The target is an LRR-RLK (leucine-rich repeat receptor-like kinase) from lamiids.

Target sequence: MGLSGNLDVNTLSQLTNLLTISIMNNNFEGPFPNVKKIGGRLRGMFLSNNRFSGELPDDAFAGMKSIRRILMANNEFTGKIPTSLLGIPKLVELQIQNNKFNGTIPAFSQEDFQINVANNRLEGPIPSQLSSQSATSFAG

Starting minibinder: DDELFDRLERQLRRLFLEDPDVRPNAYVIFSLDDDKDVGLDIDEDGNIDVIEIVNGEEKTKRYRAPSDPEARRKTLNRQIKRVIRLLR

Folding the sequences together gives this model.
């Protein structure tokens, strides 16, 4: 049994020296936190193994120029994978496996990029830009 | 800014202390831009690790959970304040 309740993103956004926050392995519920307010200095966001739910806005990751790792595996997120992730220049790891995302996989073109979208409700082809990824990243 | 850290302390107190159910295995880590990680980890038995890693050197300290629930809450509150001091 882990932490629950509301994460106050406004307070976190005022920690101008914050590079990474991890709240993995808790019992947080409710919607994806509005992390745009934390700004462009964030290098990592680790939300895996919680009970977050709902859809992410398509612009959920707008302005995140420095983020390298987004780990959101093992939650209950729905809706489409946000296309704002395509605009993250330094993104090298996206883990969203074991959620309820639908729609198609966006054509990520970041260098040295690792993705895992296994065990979701995705459809359509695996983009050719991702042909080097392990097949297990797309299982399910 | 003292007001910022007061708000952050209240958020951690709300997250860690205000649910009457014990929250074993609770976890939060902040990584800062001076190669400093600060956090709080509560294991299944309620023991508290105050996580501090500075330039790769681990300075994490472990505090045993008192058997008395009020003493456990007081101990956890003290360690939340320590985390806030480390974040300043």

Every structure and binding effect described here is predicted by computation, not measured.

Step 1. What happens when the binder takes R7->S, A26->P and S31->L? R7, in the first helix, hydrogen-bonds to target Q14. In the first strand, A26 rests against target L3, and S31 pairs backbone to backbone with target L19 and T20.

Prediction: The variant ranks worse and has no reliable placement on the target. Serine shortens the reach of position 7 and proline can disrupt a strand, but the three effects cannot be separated.

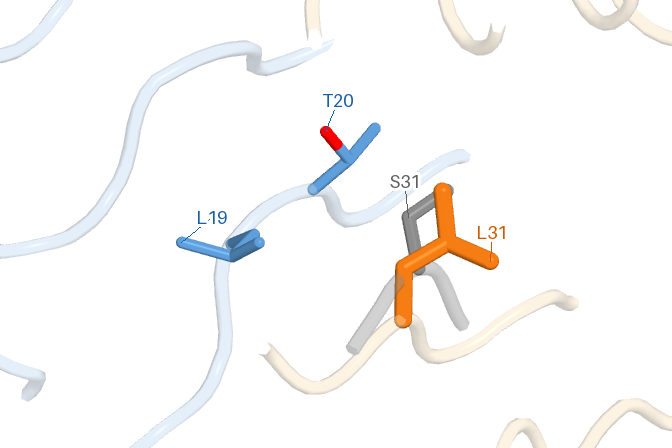
Binder S31->L beside target L19 and T20, with the old side chain gray, the new one orange and target residues blue. Only one of the repeated predictions is pictured each time, with dashes for its possible hydrogen bonds; a bond that most other predictions lack is treated as absent in the text.

Step 2. How does the starting design take L15->F with V28->D? Its helix residue L15 lies against target F28, and its strand residue V28 grazes target S22 and I23.

Prediction: It ranks far worse, and its position becomes uncertain. Burying a charge near hydrophobic target residues is a plausible cost, though the larger phenylalanine may also crowd the interface.

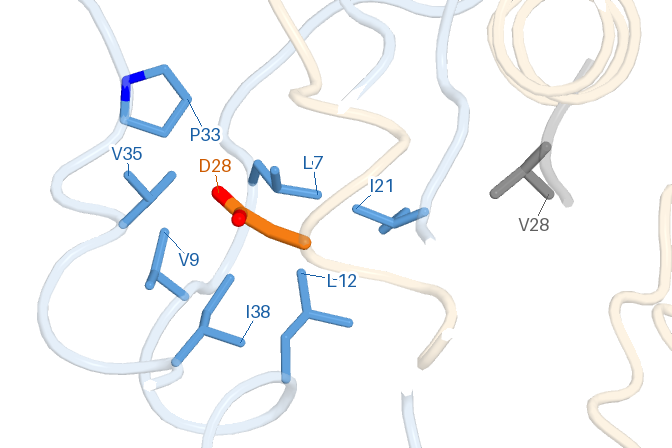
Binder V28->D, laid onto the parent's pose, with target residues including L7, L12 and I21.

Step 3. What about F5->M and R14->Y, both in the binder's first helix? F5 touches target L15, and R14 hydrogen-bonds to the backbone of target N6.

Prediction: Predicted affinity is lower, with no dependable model of the complex. Tyrosine may fail to replace arginine's bond, but methionine could share the blame.

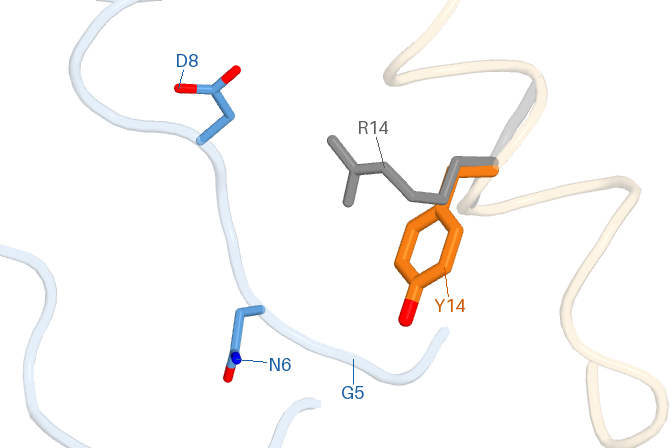
Binder R14->Y near target G5, N6 and D8.

Step 4. Suppose the binder receives L8->P, V22->I and I29->F? L8 meets target T11 and L15, the loop residue V22 brushes target M1, and I29 pairs with the backbone of target S22.

Prediction: This combination scores below the parent and cannot be placed with confidence. Proline within a helix is a natural suspect because it lacks a backbone NH, although it is not tested alone.

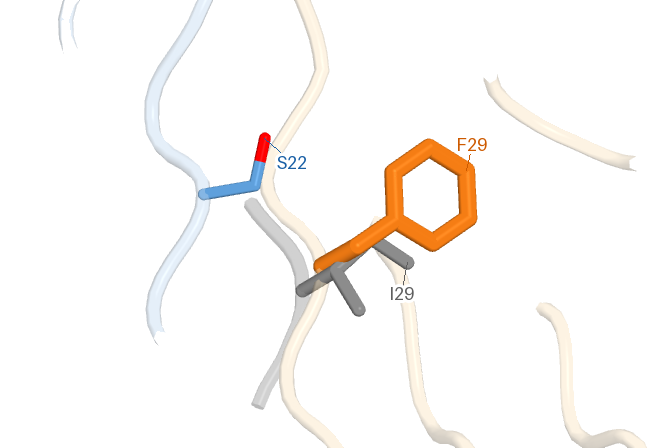
Binder I29->F beside target S22.

Step 5. What does Y27->V do by itself? This binder strand residue hydrogen-bonds to target N26 through its own backbone.

Prediction: Predicted affinity is essentially unchanged, and the parent stays. Valine keeps the same backbone bond, which suggests that the aromatic ring adds little.

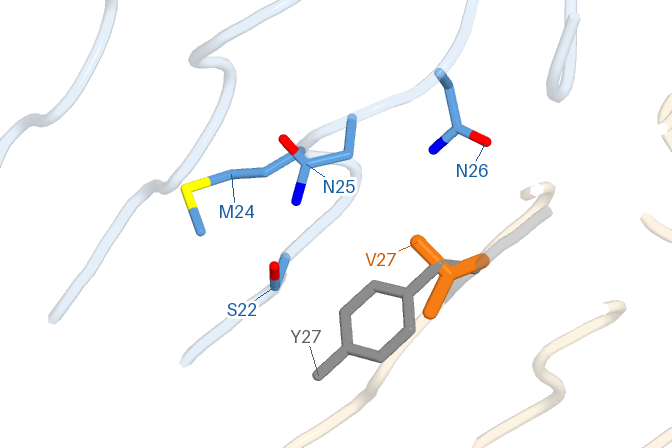
Binder Y27->V near target S22, M24, N25 and N26.

Step 6. Now pair R14->Y with F16->E: what follows? Binder R14 bonds to the backbone of target N6, while binder F16 leans on target L3.

Prediction: The pair is expected to reduce affinity, and no clear binding geometry emerges. Both variants carrying R14->Y lose ground, but a charged glutamate replacing a hydrophobic contact could explain this one just as well.

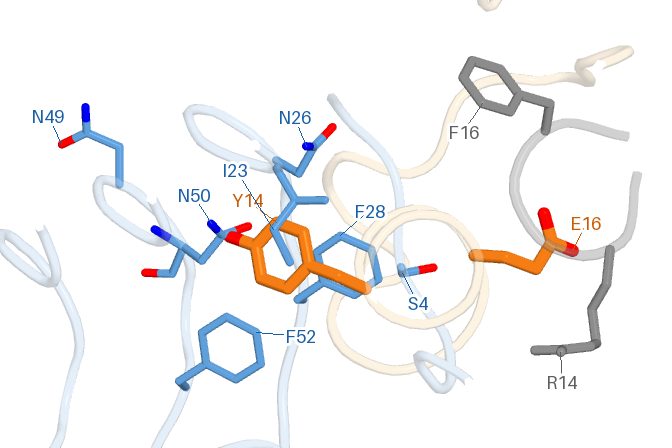
Binder F16->E and R14->Y, laid onto the parent's pose, with target residues including S4, N26 and F28.

Step 7. Where do Q11->M and D34->E lead? Q11, in the binder's helix, touches target D8 and hydrogen-bonds to its backbone. The binder's loop residue D34 has no consistent partner on the target.

Prediction: The design ranks far better and becomes the parent. M11 gives up the hydrogen bond but nestles against target L7, D8 and L12, while E34 still finds no lasting contact. Binder R7 also touches and bonds to target T11, and binder P24 meets target M1. Hydrophobic packing by methionine is the likelier cause, though this step does not isolate it.

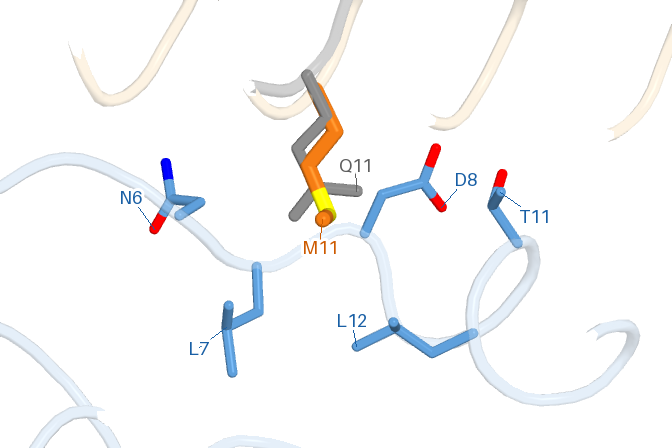
Binder Q11->M among target L7, D8, T11 and L12.

Step 8. How does this parent respond to R7->S, A26->P and D41->S? Binder R7 bonds to target T11 and Q14, and A26 sits against target G2 and L3. D41, in the second strand, makes no regular target contact.

Prediction: The variant is predicted to bind far worse. S7 touches target T11 without either hydrogen bond, P26 only skims target N26, and S41 stays uninvolved. Binder F30 gains target L12, but M11 loses target L7 and R23 lets go of target M1 and G2. Damage at both the helix and the strand seems likely.

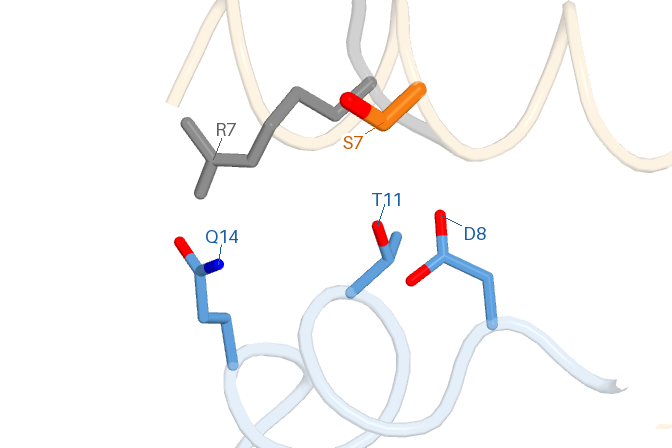
Binder R7->S near target D8, T11 and Q14.

Step 9. What of V28->N and F30->L in the binder's first strand? V28 contacts target I23, and F30 contacts target L18 and I21.

Prediction: The pair scores far below the parent, with no trustworthy placement. As in step 2, a polar group replaces V28, hinting that this position needs a hydrophobic side chain. Neither step changes it alone.

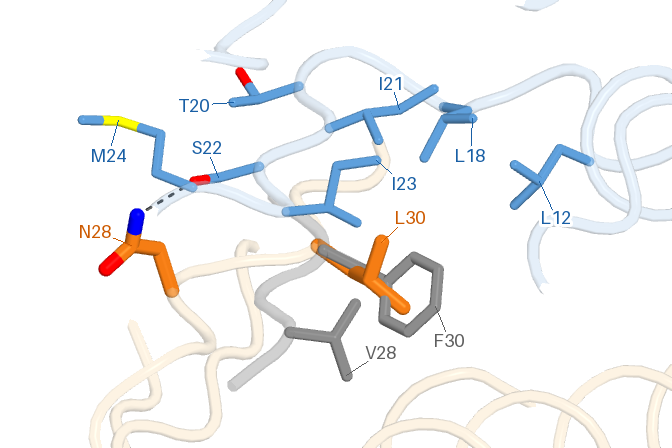
Binder F30->L and V28->N near target residues including L18, I21 and I23.

Step 10. What does L4->Y do near the start of the binder's helix? The leucine lies against target T11 and Q14.

Prediction: Predicted affinity is much lower. Y4 retains only target Q14. Along the helix, R7 loses its bond to target T11, L8 loses target L15, and M11 loses target L7. The bulky ring probably keeps the helix from seating closely.

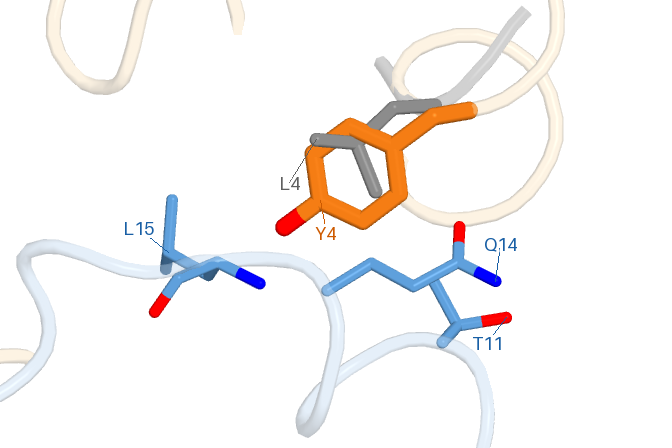
Binder L4->Y near target T11, Q14 and L15.

Step 11. Does swapping isomers, I29->L, matter? Binder I29 pairs with target S22 through the backbone.

Prediction: Leucine is expected to enhance affinity, and it is carried forward. The backbone pairing is the same as before, so the contacts do not explain the gain.

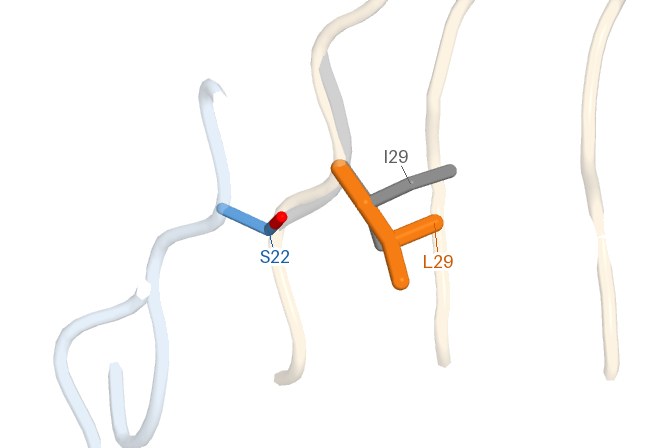
Binder I29->L beside target S22.

Step 12. What does A26->P do on its own? The binder's alanine fits against target G2 and L3.

Prediction: It ranks far worse. P26 leaves both partners and makes only glancing contact with target N26. Binder F16 loses target L3, and binder R23 loses target M1 and G2. The rigid ring appears to dislodge the target's N-terminal segment, which may also account for part of the losses in steps 1 and 8.

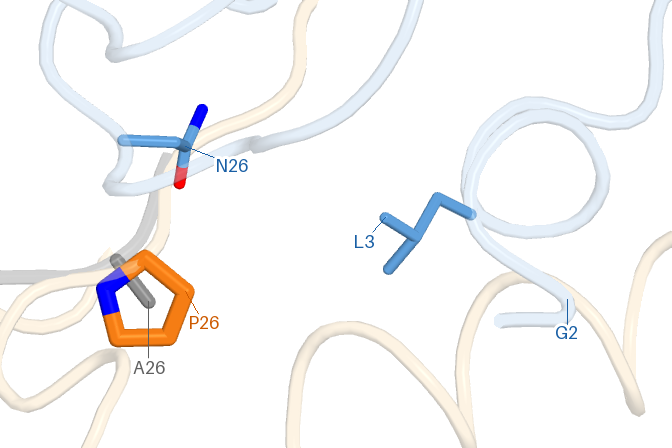
Binder A26->P near target G2, L3 and N26.

Step 13. And F16->T, alone? This phenylalanine in the binder's helix presses against target L3.

Prediction: The variant scores below the parent. T16 hardly reaches target L3, and binder R23 and P24 lose their hydrogen bonds to target G2, although V22 gains target M1 and V28 gains target I23. A large hydrophobic side chain probably helps hold the target's N-terminus, consistent with step 6.

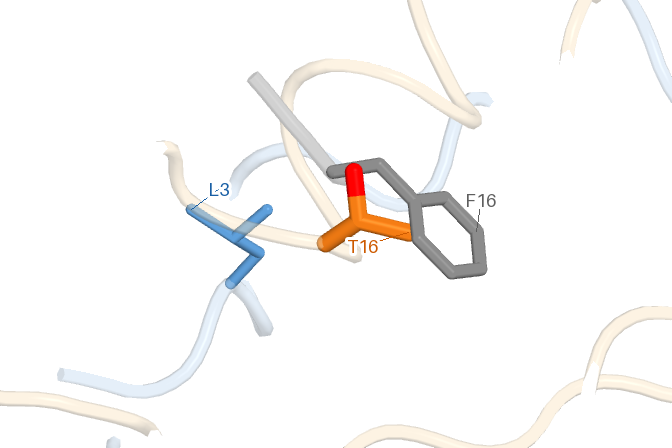
Binder F16->T beside target L3.

Step 14. What if three binder leucines change, with L4->F, L15->A and L29->S? L4 touches target T11 and Q14, L15 touches target L3 and F28, and L29 pairs with target S22.

Prediction: The design is predicted to bind far worse, and its placement is unresolved. A ring at position 4 recalls step 10, while alanine and serine remove hydrophobic bulk. Any of them could contribute.

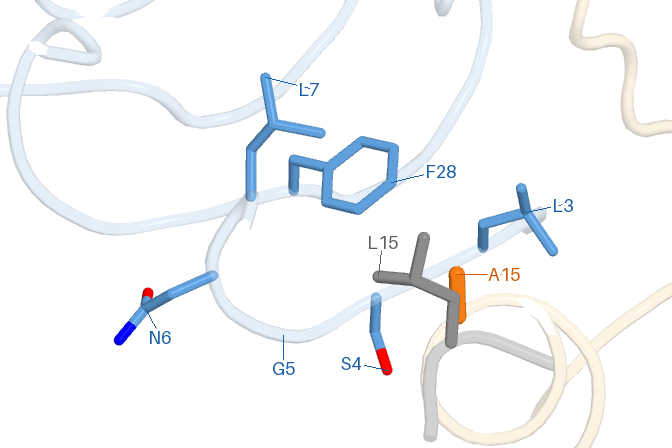
Binder L15->A near target residues including L3, L7 and F28.

Step 15. What happens with M11->Q, leaving the binder's E34 in place? M11 lies against target L7, D8 and L12.

Prediction: Predicted affinity is far lower. Glutamine touches target D8 and regains the bond to its backbone, but misses both leucines, and binder R7 loses hold of target T11. This isolates position 11 and supports methionine as the main source of the gain in step 7. Hydrophobic contact seems worth more here than the hydrogen bond.

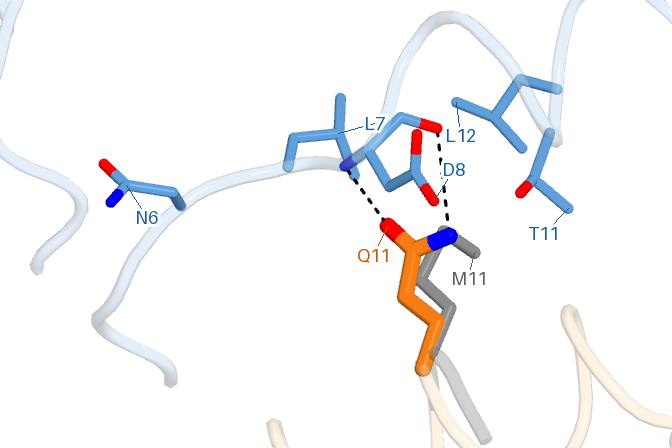
Binder M11->Q among target L7, D8, T11 and L12.

Step 16. How do Y27->N, F30->L and L32->I fare together along the binder's strand? Y27 touches target S22 and bonds through its backbone to target N26. F30 meets target L18, and L32 meets target N17 and L18.

Prediction: The trio ranks better and becomes the parent. N27 keeps the backbone bond and adds a hydrogen bond to the backbone of target M24. L30 reaches target L18 and I21, and I32 keeps the old partners. Binder S31 gains bonds to target T20, while M11 loses target L7. The strand may fit more closely, but no single mutation can claim the credit. Since F30->L is tolerated here, V28->N looks the likelier problem in step 9.

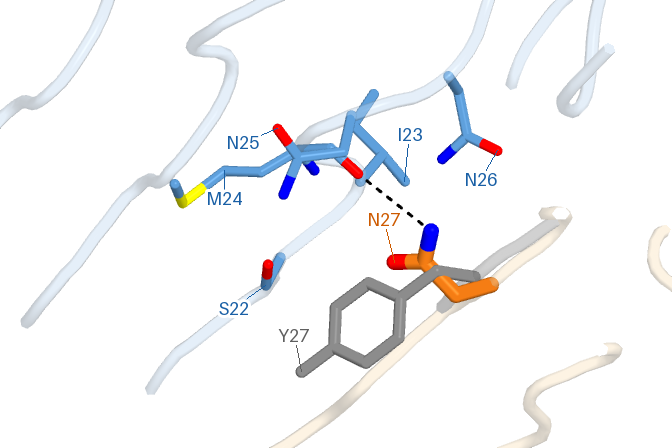
Binder Y27->N near target S22, M24 and N26.

Step 17. What about M11->F? In this parent, the binder's methionine contacts target D8 and L12.

Prediction: Phenylalanine ranks worse, so methionine stays. F11 keeps both partners and also reaches target L7, so the contacts alone do not explain the decline. A flexible chain may suit this site better than a rigid ring.

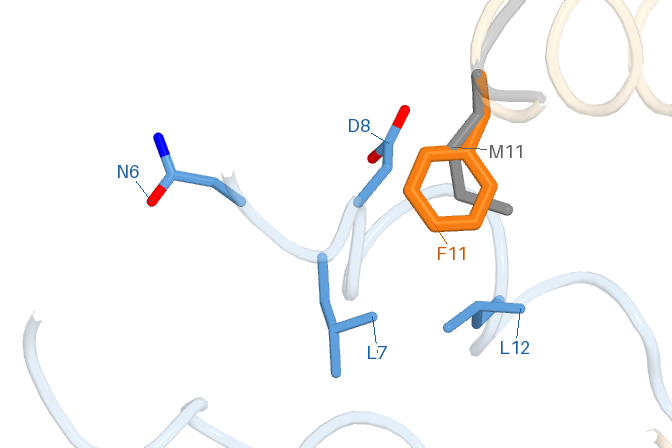
Binder M11->F near target L7, D8 and L12.

The best design is the one from step 16, carrying Q11->M, Y27->N, I29->L, F30->L, L32->I and D34->E. It ranks far better than the start, and its interface is modelled with confidence.

Final sequence: DDELFDRLERMLRRLFLEDPDVRPNANVLLSIDEDKDVGLDIDEDGNIDVIEIVNGEEKTKRYRAPSDPEARRKTLNRQIKRVIRLLR

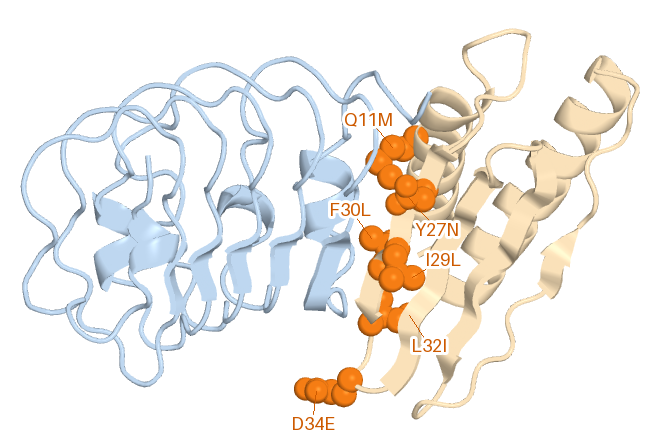
The final complex, with the target pale blue, the binder pale orange and side chains that differ from the start as orange spheres.

What, then, does this target want? The predictions favor a binder that combines a closely packed helix with a strand paired along target N17 to S22. On the binder's helix, they favor leucine over tyrosine at 4, methionine over glutamine or phenylalanine at 11, and a large hydrophobic residue at 16 against target L3. Binder F5, L8 and L15 complete the hydrophobic face, while R7 and R14 bond to target Q14 and N6, though none of these is tested alone.

On the binder's strand, the predictions favor a small alanine at 26, which joins R23 and P24 in holding the target's N-terminus, and leucine over isoleucine at 29. The best design also has asparagine at 27 bonding to the target's backbone, and aliphatic residues at 30 and 32 against target L18. Its S31 and D33 extend the backbone pairing, and E34 forms a salt bridge with target R43 whose value is untested.

The clearest things to avoid in the binder are proline at 26, tyrosine at 4, glutamine at 11 and threonine at 16. Polar residues at 28 and proline in the helix also look unfavorable, on the weaker evidence of combined mutations.